Nanobody Mutations Against a Stress-Response A/B Barrel Domain

The target is a stress-response A/B barrel domain-containing protein from Actinomycetes, and the sequence used here may be one domain of it. The binder is a nanobody, a single antibody domain that meets its target mainly through three loops, CDR1 to CDR3. Every structure and outcome below was computed; no binding experiment supports them, so they should be read as predictions.

Target sequence: MITHIALFKLKDGIERSSPSVVEAEKFARAVGSHVPELVDWRVGWNMVDRDISYDFAVIGVLPDLAALEKYQANAFHQESVQKWREISDWVVADLEDS

Starting binder sequence: EVQLVESGGGLVQAGGSLRLSCAASGFTFSKSYLTWYRQAPGKEREWVAAITPRSVTDYADSVKGRFTISRDNSKNTVYLQMNSLKPEDTAVYYCNVRVDYRHTGPEFYWGQGTQVTVSS

Residues are numbered sequentially along each chain as shown. The site is formed by target helix residues Ala66, Glu69, Lys70, Gln72, Ala73, Ala75, Gln78, Val81, Gln82 and Arg85, and strand residues Asp89, Trp90 and Val91. It therefore offers small alanines, polar glutamines, charges of both signs and one large aromatic ring. In the starting model, the binder's CDR2 lay along the helix around Glu69 to Ala73, while its CDR3 reached Arg85 and the strand. Each step tried one or more mutations on the current lead, the best design so far.

Step 1. The mutation was threonine 57 to serine, in CDR2. The modeled complex suggested that it greatly loosened binding to the target compared with the current lead, which was kept. Thr57 had used its backbone to hydrogen-bond the target's Lys70. The model of the serine variant was too uncertain for contacts to be read. Serine is only slightly smaller and still has a hydroxyl, so the known contacts do not explain so large a loss.

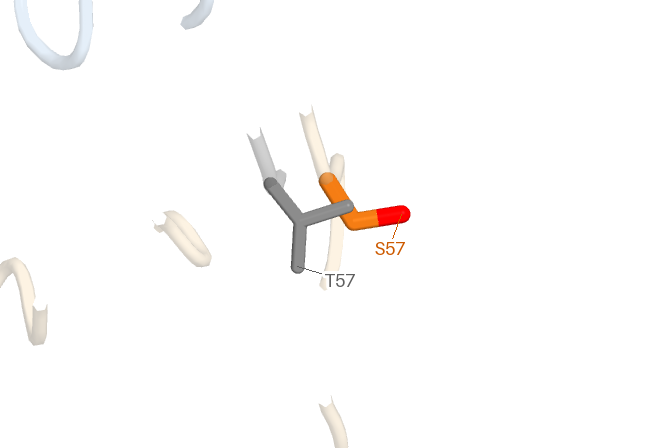
Close-up of threonine 57 to serine, with the old side chain gray and the new one orange; no target residue, which would be blue, is close enough to be drawn. Here and below, any dashes link polar atoms that lie close in one sampled model; the text goes by what most predictions agree on, which may be fewer bonds.

Step 2. The mutation was tyrosine 33 to isoleucine, in CDR1. Carrying it, the complex was predicted to be far less stable than the current lead, which stayed in place. Tyr33 had packed against the target's Gln72; with isoleucine, the binding pose could not be trusted. One possible reason is that isoleucine lacks tyrosine's aromatic ring and hydroxyl, leaving less to offer a polar glutamine in this version of the binder.

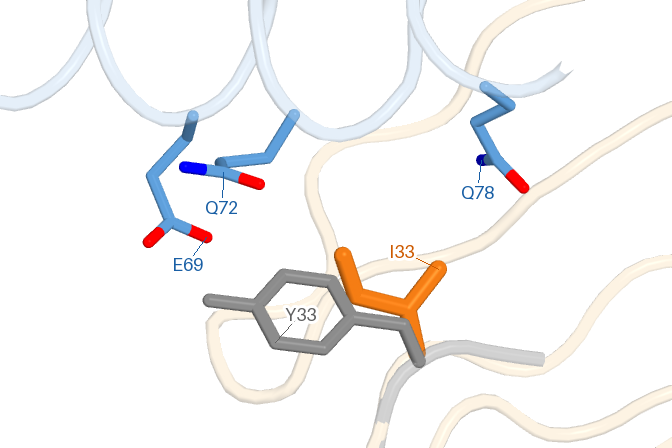
Tyrosine 33 to isoleucine, laid onto the earlier design's pose, near target residues Glu69, Gln72 and Gln78.

Step 3. Three mutations came together: threonine 52 to tyrosine and threonine 57 to proline in CDR2, and glycine 105 to glutamine in CDR3. Relative to the current lead, they made the binder a much poorer one by prediction, and the lead was retained. Thr52 had hydrogen-bonded the target's Glu69 and packed on Glu69 and Ala73, Thr57 had its backbone bond to Lys70, and Gly105 had paired backbone to backbone with Trp90. None of these contacts could be confirmed afterward. Tyrosine's extra bulk at 52 may have crowded the helix, but the three effects cannot be separated.

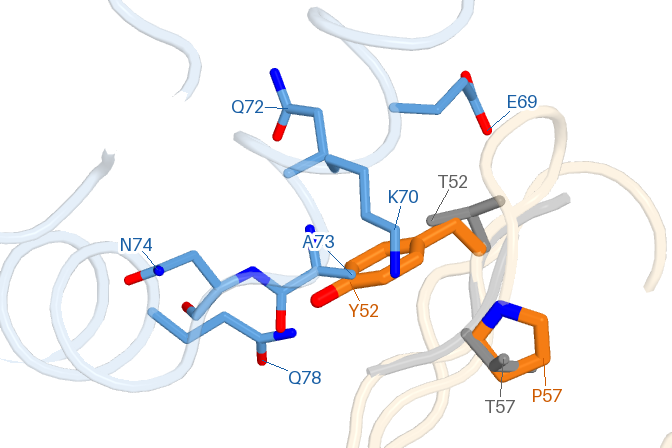
Threonine 52 to tyrosine and threonine 57 to proline, laid onto the earlier design's pose, near target residues including Glu69, Lys70 and Ala73.

Step 4. The mutation was proline 53 to glutamate, in CDR2. The model pointed to much looser binding than in the current lead, which was unchanged. Pro53 had made only marginal contact with the target's Glu69, and the variant gave no dependable pose. A likely reason is charge: glutamate puts a second negative group near Glu69.

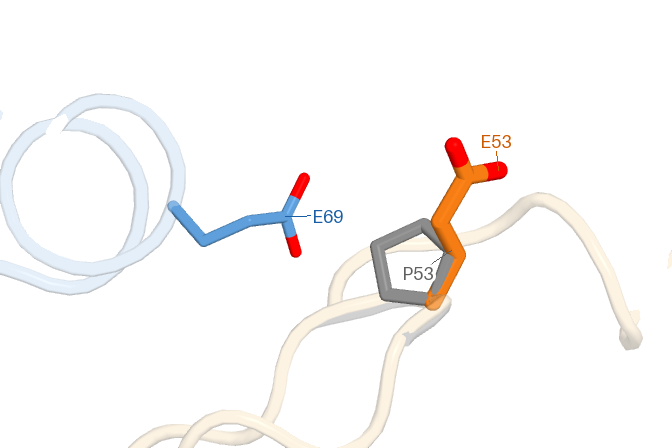
Proline 53 to glutamate, laid onto the earlier design's pose, near target residue Glu69.

Step 5. The mutations were alanine 50 to isoleucine and aspartate 58 to serine in CDR2, and arginine 98 to threonine in CDR3. With all three, the complex was expected to be far less stable than the current lead, which was kept. Ala50 had packed on the target's Ala73, Asp58 had lain at the edge of Lys70, Ala73 and Asn74, and Arg98 had hydrogen-bonded Gln72. The new contacts could not be read with any confidence. Isoleucine is much larger than alanine and may not have fitted against Ala73, though the other two changes could also be responsible.

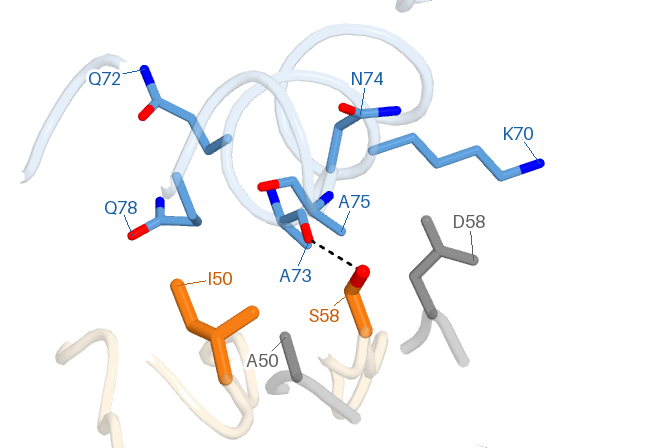
Alanine 50 to isoleucine and aspartate 58 to serine, near target residues including Lys70, Ala73 and Gln78.

Step 6. The mutations were arginine 54 to tyrosine in CDR2, with histidine 103 to tyrosine and glutamate 107 to lysine in CDR3. Relative to the current lead, they gave a binder predicted to be about equivalent, and the lead was not replaced. Arg54 had packed on the target's Leu65 and Glu69; Tyr54 kept only Glu69. Residue 103 stayed at the fringe of Asp89, Trp90 and Val91. Glu107 had formed a salt bridge with Arg85, whereas Lys107, also positive, merely packed against it. Something in the set may have offset that lost bridge, but the contacts do not show what.

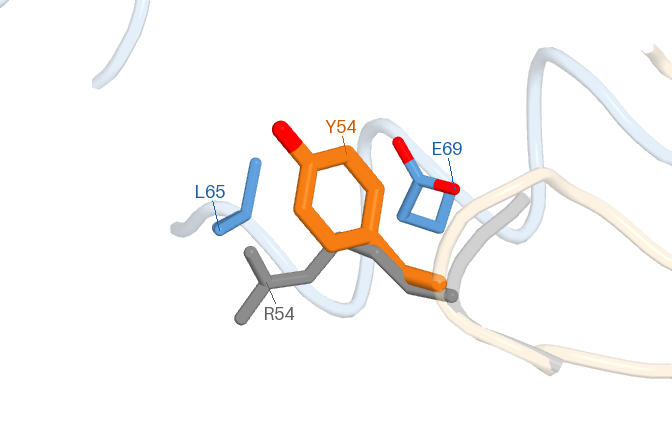
Arginine 54 to tyrosine, near target residues Leu65 and Glu69.

Step 7. Three CDR2 mutations were made: alanine 50 to asparagine, proline 53 to lysine and aspartate 58 to threonine. The modeled complex suggested much weaker binding than in the current lead, which stood. Ala50 had packed on the target's Ala73, while Pro53 and Asp58 had made only slight contacts, and no reliable interface emerged with the replacements. Asparagine is larger and more polar than alanine, which may suit Ala73 poorly. Which mutation mattered most remains open.

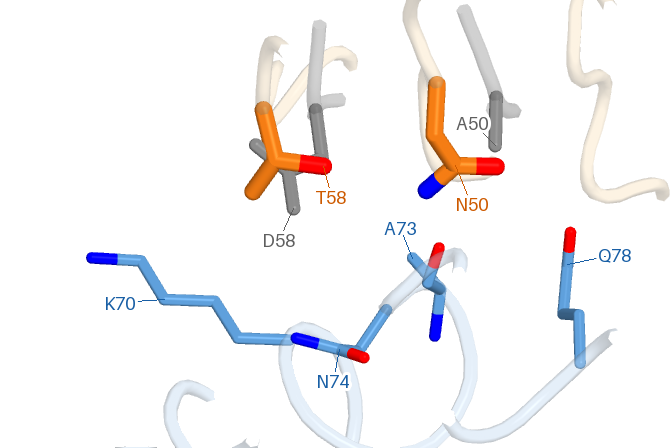
Alanine 50 to asparagine and aspartate 58 to threonine, near target residues Lys70, Ala73, Asn74 and Gln78.

Step 8. The mutations were arginine 54 to phenylalanine and aspartate 58 to proline in CDR2, and arginine 98 to proline in CDR3. Carrying them, the complex was predicted to be more stable than the current lead, and this design became the new lead. Phe54 packed on the target's Glu69 and gained a backbone hydrogen bond to it, losing Leu65. Pro58 now packed on Ala73, where Asp58 had only grazed it. Pro98 gave up the bond to Gln72. Elsewhere, Tyr33 added Gln78, while Ala50 lost its packing on Ala73, Val56 its packing on Glu69, and Thr57 its bond to Lys70. Nonpolar proline plausibly suits Ala73 better than charged aspartate, but credit cannot be divided among the three.

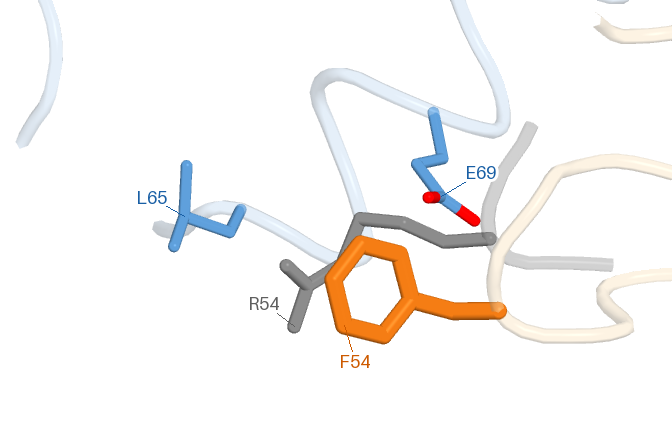
Arginine 54 to phenylalanine, near target residues Leu65 and Glu69.

Step 9. The mutations were phenylalanine 54 to lysine in CDR2, with histidine 103 to arginine and threonine 104 to aspartate in CDR3. Relative to the current lead, this was predicted to be a much poorer binder, and the lead held. Phe54 had its packing and backbone bond at the target's Glu69. Thr104 had packed on Asp89 and made backbone bonds to Arg85 and Trp90. No trustworthy pose replaced them. Aspartate 104 may have been repelled by Asp89, which is also negative, though it was not tested alone.

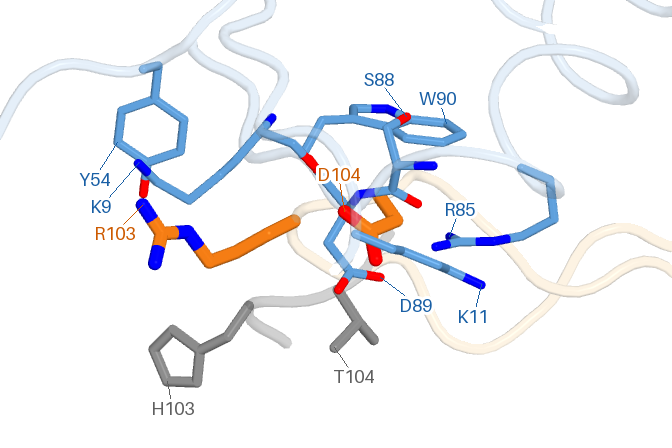
Threonine 104 to aspartate and histidine 103 to arginine, laid onto the earlier design's pose, near target residues including Arg85, Asp89 and Trp90.

Step 10. The mutations were alanine 50 to proline and proline 53 to valine in CDR2, and glutamate 107 to threonine in CDR3. The model indicated much looser binding than in the current lead, which remained. Ala50 had been lightly touching the target's Ala73 and Gln78, Pro53 had been near Glu69, and Glu107 had held a salt bridge with Arg85. The variant's interface was too uncertain to describe. Uncharged threonine cannot form that bridge, a possible contributor among three.

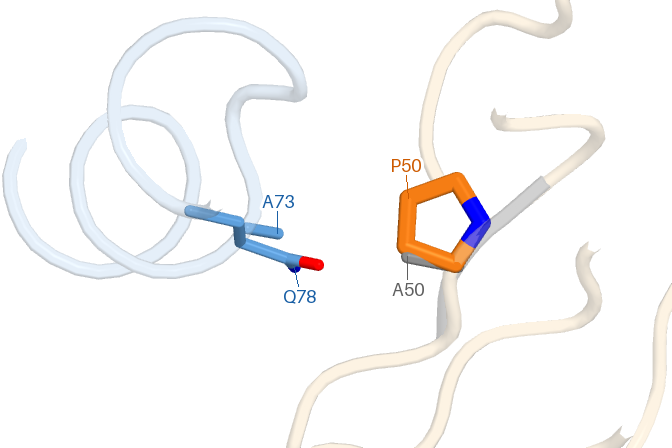
Alanine 50 to proline, laid onto the earlier design's pose, near target residues Ala73 and Gln78.

Step 11. The mutations were valine 56 to glutamine in CDR2, with histidine 103 to phenylalanine and proline 106 to phenylalanine in CDR3. With them, the complex was computed to be far less stable than the current lead, which was kept. Val56 had packed on the target's Lys70, and Pro106 had packed on Trp90 with a backbone bond to Arg85. Those contacts were not recovered in a convincing pose. Phenylalanine is bulkier than proline and may have crowded Trp90, but the blame is shared.

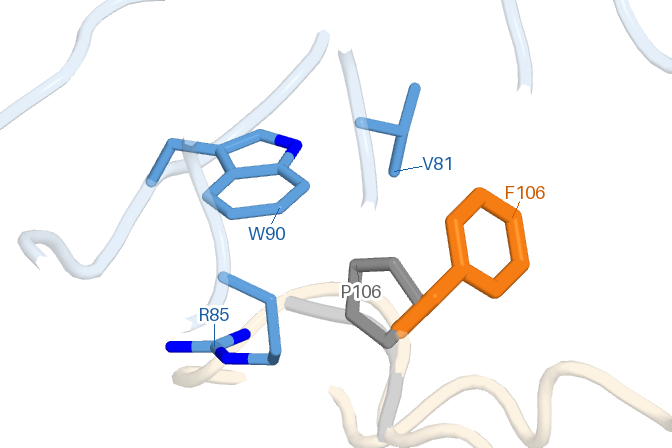
Proline 106 to phenylalanine, laid onto the earlier design's pose, near target residues Val81, Arg85 and Trp90.

Step 12. The mutations were tyrosine 33 to tryptophan in CDR1, with histidine 103 to arginine and threonine 104 to aspartate in CDR3. Relative to the current lead, they were predicted to give a much poorer binder, and the lead was unchanged. Tyr33 had packed on the target's Gln72 and Gln78, and Thr104 had its contacts with Arg85, Asp89 and Trp90; none could be placed reliably afterward. The CDR3 pair was the same as in step 9, so negative charge facing Asp89 is again a reasonable suspect, and tryptophan 33 cannot be judged separately.

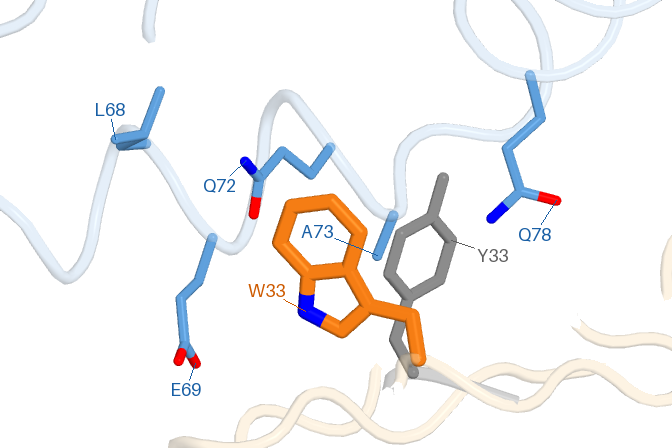
Tyrosine 33 to tryptophan, laid onto the earlier design's pose, near target residues including Glu69, Gln72 and Gln78.

Step 13. The mutations were threonine 35 to asparagine in CDR1, proline 58 to methionine in CDR2 and glutamate 107 to arginine in CDR3. The modeled complex suggested far weaker binding than in the current lead, which stayed. Thr35 had hydrogen-bonded the target's Gln78, Pro58 had packed on Ala73, and Glu107 had bridged to Arg85. The replacements settled into no dependable arrangement. Arginine 107 would face a like charge in Arg85, a tentative reason, since lysine there was tolerated in step 6 in other company.

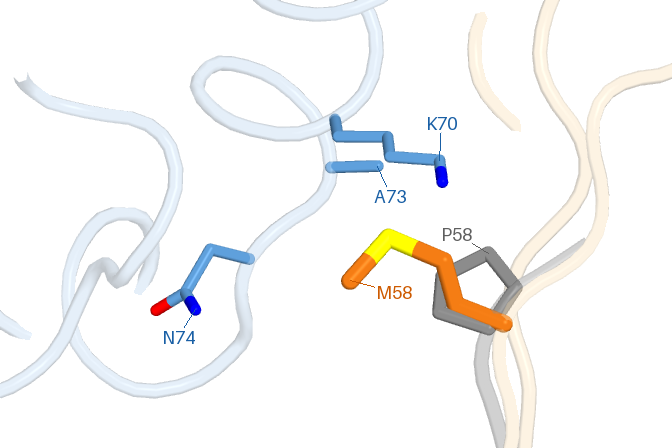
Proline 58 to methionine, near target residues Lys70, Ala73 and Asn74.

Step 14. The mutation was glycine 105 to glutamine, in CDR3. Carrying it, the complex was predicted to be far less stable than the current lead, which was retained. Gly105 had lain lightly against the target's Arg85 and Trp90, and the variant's pose was not credible enough to compare. Glycine has no side chain, so glutamine's added bulk may not have fitted there. Here the mutation stood alone, so the predicted loss belongs to it.

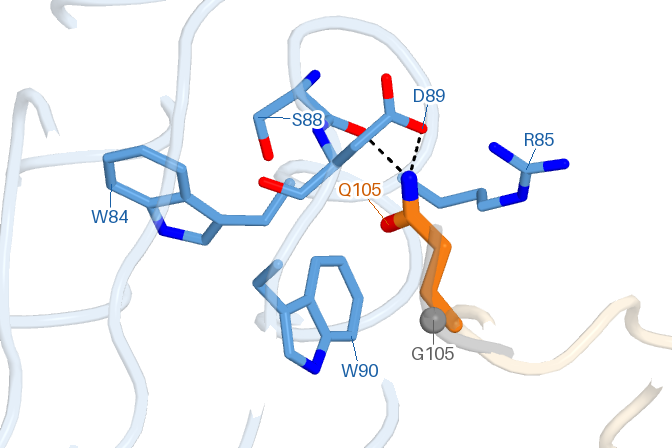
Glycine 105 to glutamine, near target residues including Arg85, Asp89 and Trp90.

Step 15. The mutations were proline 53 to isoleucine in CDR2, with glycine 105 to phenylalanine and glutamate 107 to aspartate in CDR3. Relative to the current lead, the result was a much poorer binder by prediction, and the lead held. Pro53 had been near the target's Glu69, Gly105 near Arg85 and Trp90, and Glu107 bridged to Arg85. No clear interface could be read for the variant. Phenylalanine again put bulk at position 105, which may have hurt, although the other changes are not excluded.

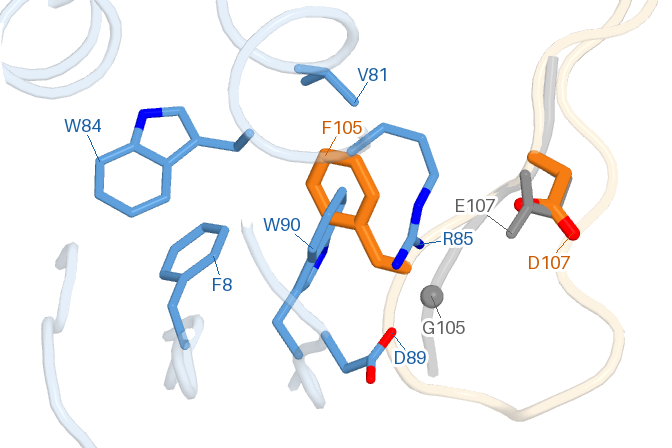
Glycine 105 to phenylalanine and glutamate 107 to aspartate, laid onto the earlier design's pose, near target residues including Val81, Arg85 and Trp90.

Step 16. The mutation was tyrosine 33 to isoleucine, in CDR1, the same one as in step 2 but on a changed background. The model suggested tighter binding than in the current lead, and the variant became the new lead. Tyr33 had packed on the target's Gln72 and Gln78; Ile33 kept only Gln72. The contacts do not explain the gain. The contrast with step 2 suggests that the value of this side chain depends on the mutations acquired in step 8.

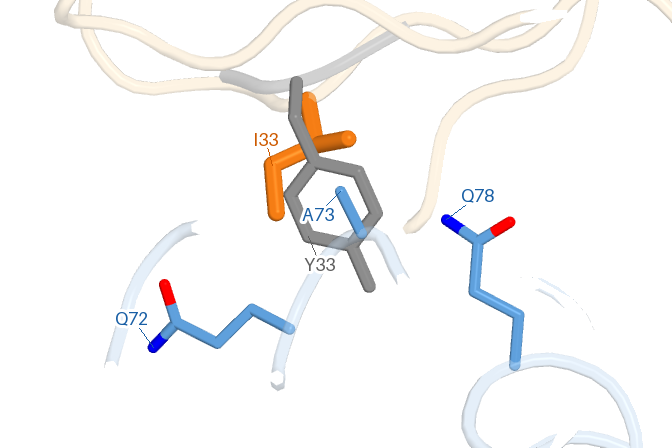
Tyrosine 33 to isoleucine, near target residues Gln72, Ala73 and Gln78.

Step 17. The mutations were alanine 50 to threonine and threonine 52 to glutamine in CDR2, and phenylalanine 108 to glutamate in CDR3. With them, the complex was expected to be far less stable than the current lead, which was kept. Thr52 had hydrogen-bonded and packed on the target's Glu69, Ala50 had brushed Ala73, and Phe108 had packed on Val81, Gln82 and Arg85. The new model supported no firm contacts. Charged glutamate is a poor partner for nonpolar Val81, one plausible reason among several.

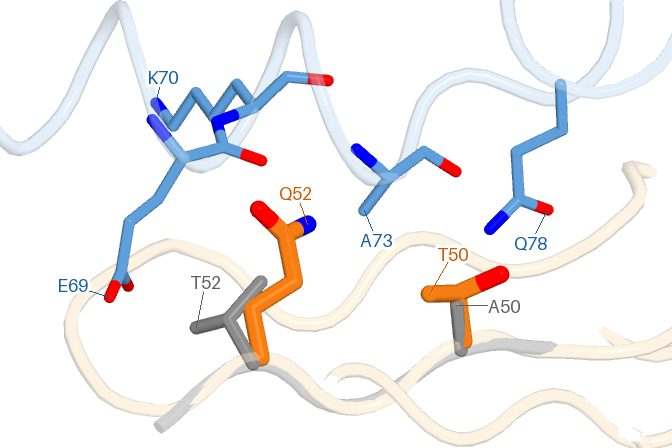
Threonine 52 to glutamine and alanine 50 to threonine, laid onto the earlier design's pose, near target residues including Glu69, Ala73 and Gln78.

Step 18. Three neighboring CDR3 mutations were made: glycine 105 to phenylalanine, proline 106 to glutamine and phenylalanine 108 to valine. Relative to the current lead, they were predicted to make a much poorer binder, and the lead was unchanged. Gly105 had paired by backbone with the target's Trp90, Pro106 had packed on Trp90 and bonded Arg85 through its backbone, and Phe108 had covered Val81, Gln82 and Arg85. These could not be traced in the variant. Valine is smaller than phenylalanine and may have covered less of that patch, but the trio was not separated.

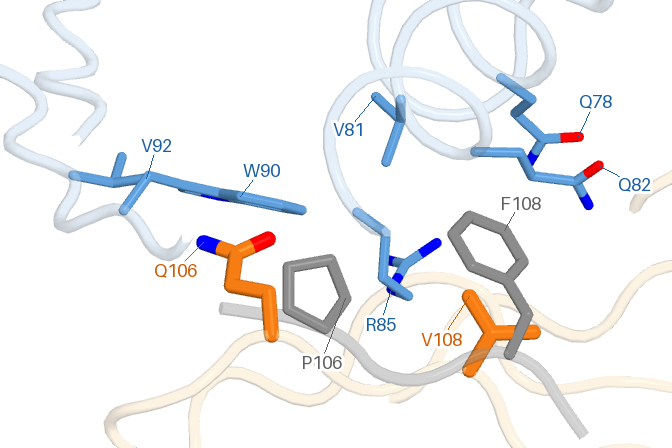
Proline 106 to glutamine and phenylalanine 108 to valine, near target residues including Val81, Arg85 and Trp90.

Step 19. The mutation was serine 55 to proline, in CDR2. The modeled complex suggested about the same binding as in the current lead, which was not replaced. Ser55 had only skimmed the target's Glu69, and Pro55 made no lasting contact, while neighboring Phe54 gained packing on Ala66. Since residue 55 contributed little before, changing it plausibly cost little.

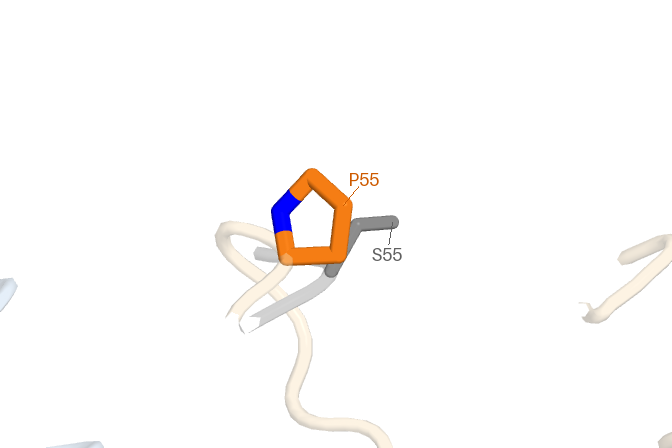
Close-up of serine 55 to proline; no target residue is close enough to be drawn.

The best design overall was therefore the lead from step 16, which carries isoleucine 33, phenylalanine 54, proline 58 and proline 98. It was predicted to bind far better than the starting design.

Final binder sequence: EVQLVESGGGLVQAGGSLRLSCAASGFTFSKSILTWYRQAPGKEREWVAAITPFSVTPYADSVKGRFTISRDNSKNTVYLQMNSLKPEDTAVYYCNVPVDYRHTGPEFYWGQGTQVTVSS

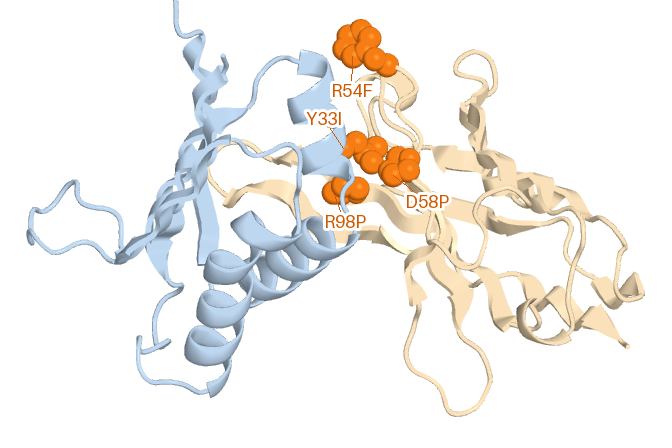
The whole final complex, with the target pale blue, the binder pale orange and the side chains that differ from the start shown as orange spheres.

What does this target want from a binder? The predictions favor a CDR3 that keeps its backbone bonds to the target's Arg85 and Trp90. Residue 104 should avoid a negative charge near Asp89, though aspartate was tried only in company. Position 105 should stay glycine: glutamine failed there alone, and phenylalanine failed in two sets. Proline 106 against Trp90 and phenylalanine 108 over Val81, Gln82 and Arg85 are best kept, since every set that replaced them lost. Glutamate 107 pairs well with Arg85, yet lysine was tolerated once, so that salt bridge may not be essential.

Along the helix, CDR2 seems to need threonine 52 at Glu69, a small alanine at 50 and a nonpolar proline at 58 beside Ala73. Larger residues at 50 always lost, but always alongside other mutations. Phenylalanine 54 belongs to the improved set, though its own share is unknown. Glutamate at 53, near Glu69, is best avoided, and even serine at 57 was predicted to be costly. Residue 55 looks freer. Position 33 teaches caution: isoleucine there was predicted to hurt one background and help another, so a mutation is best judged in the design that will carry it.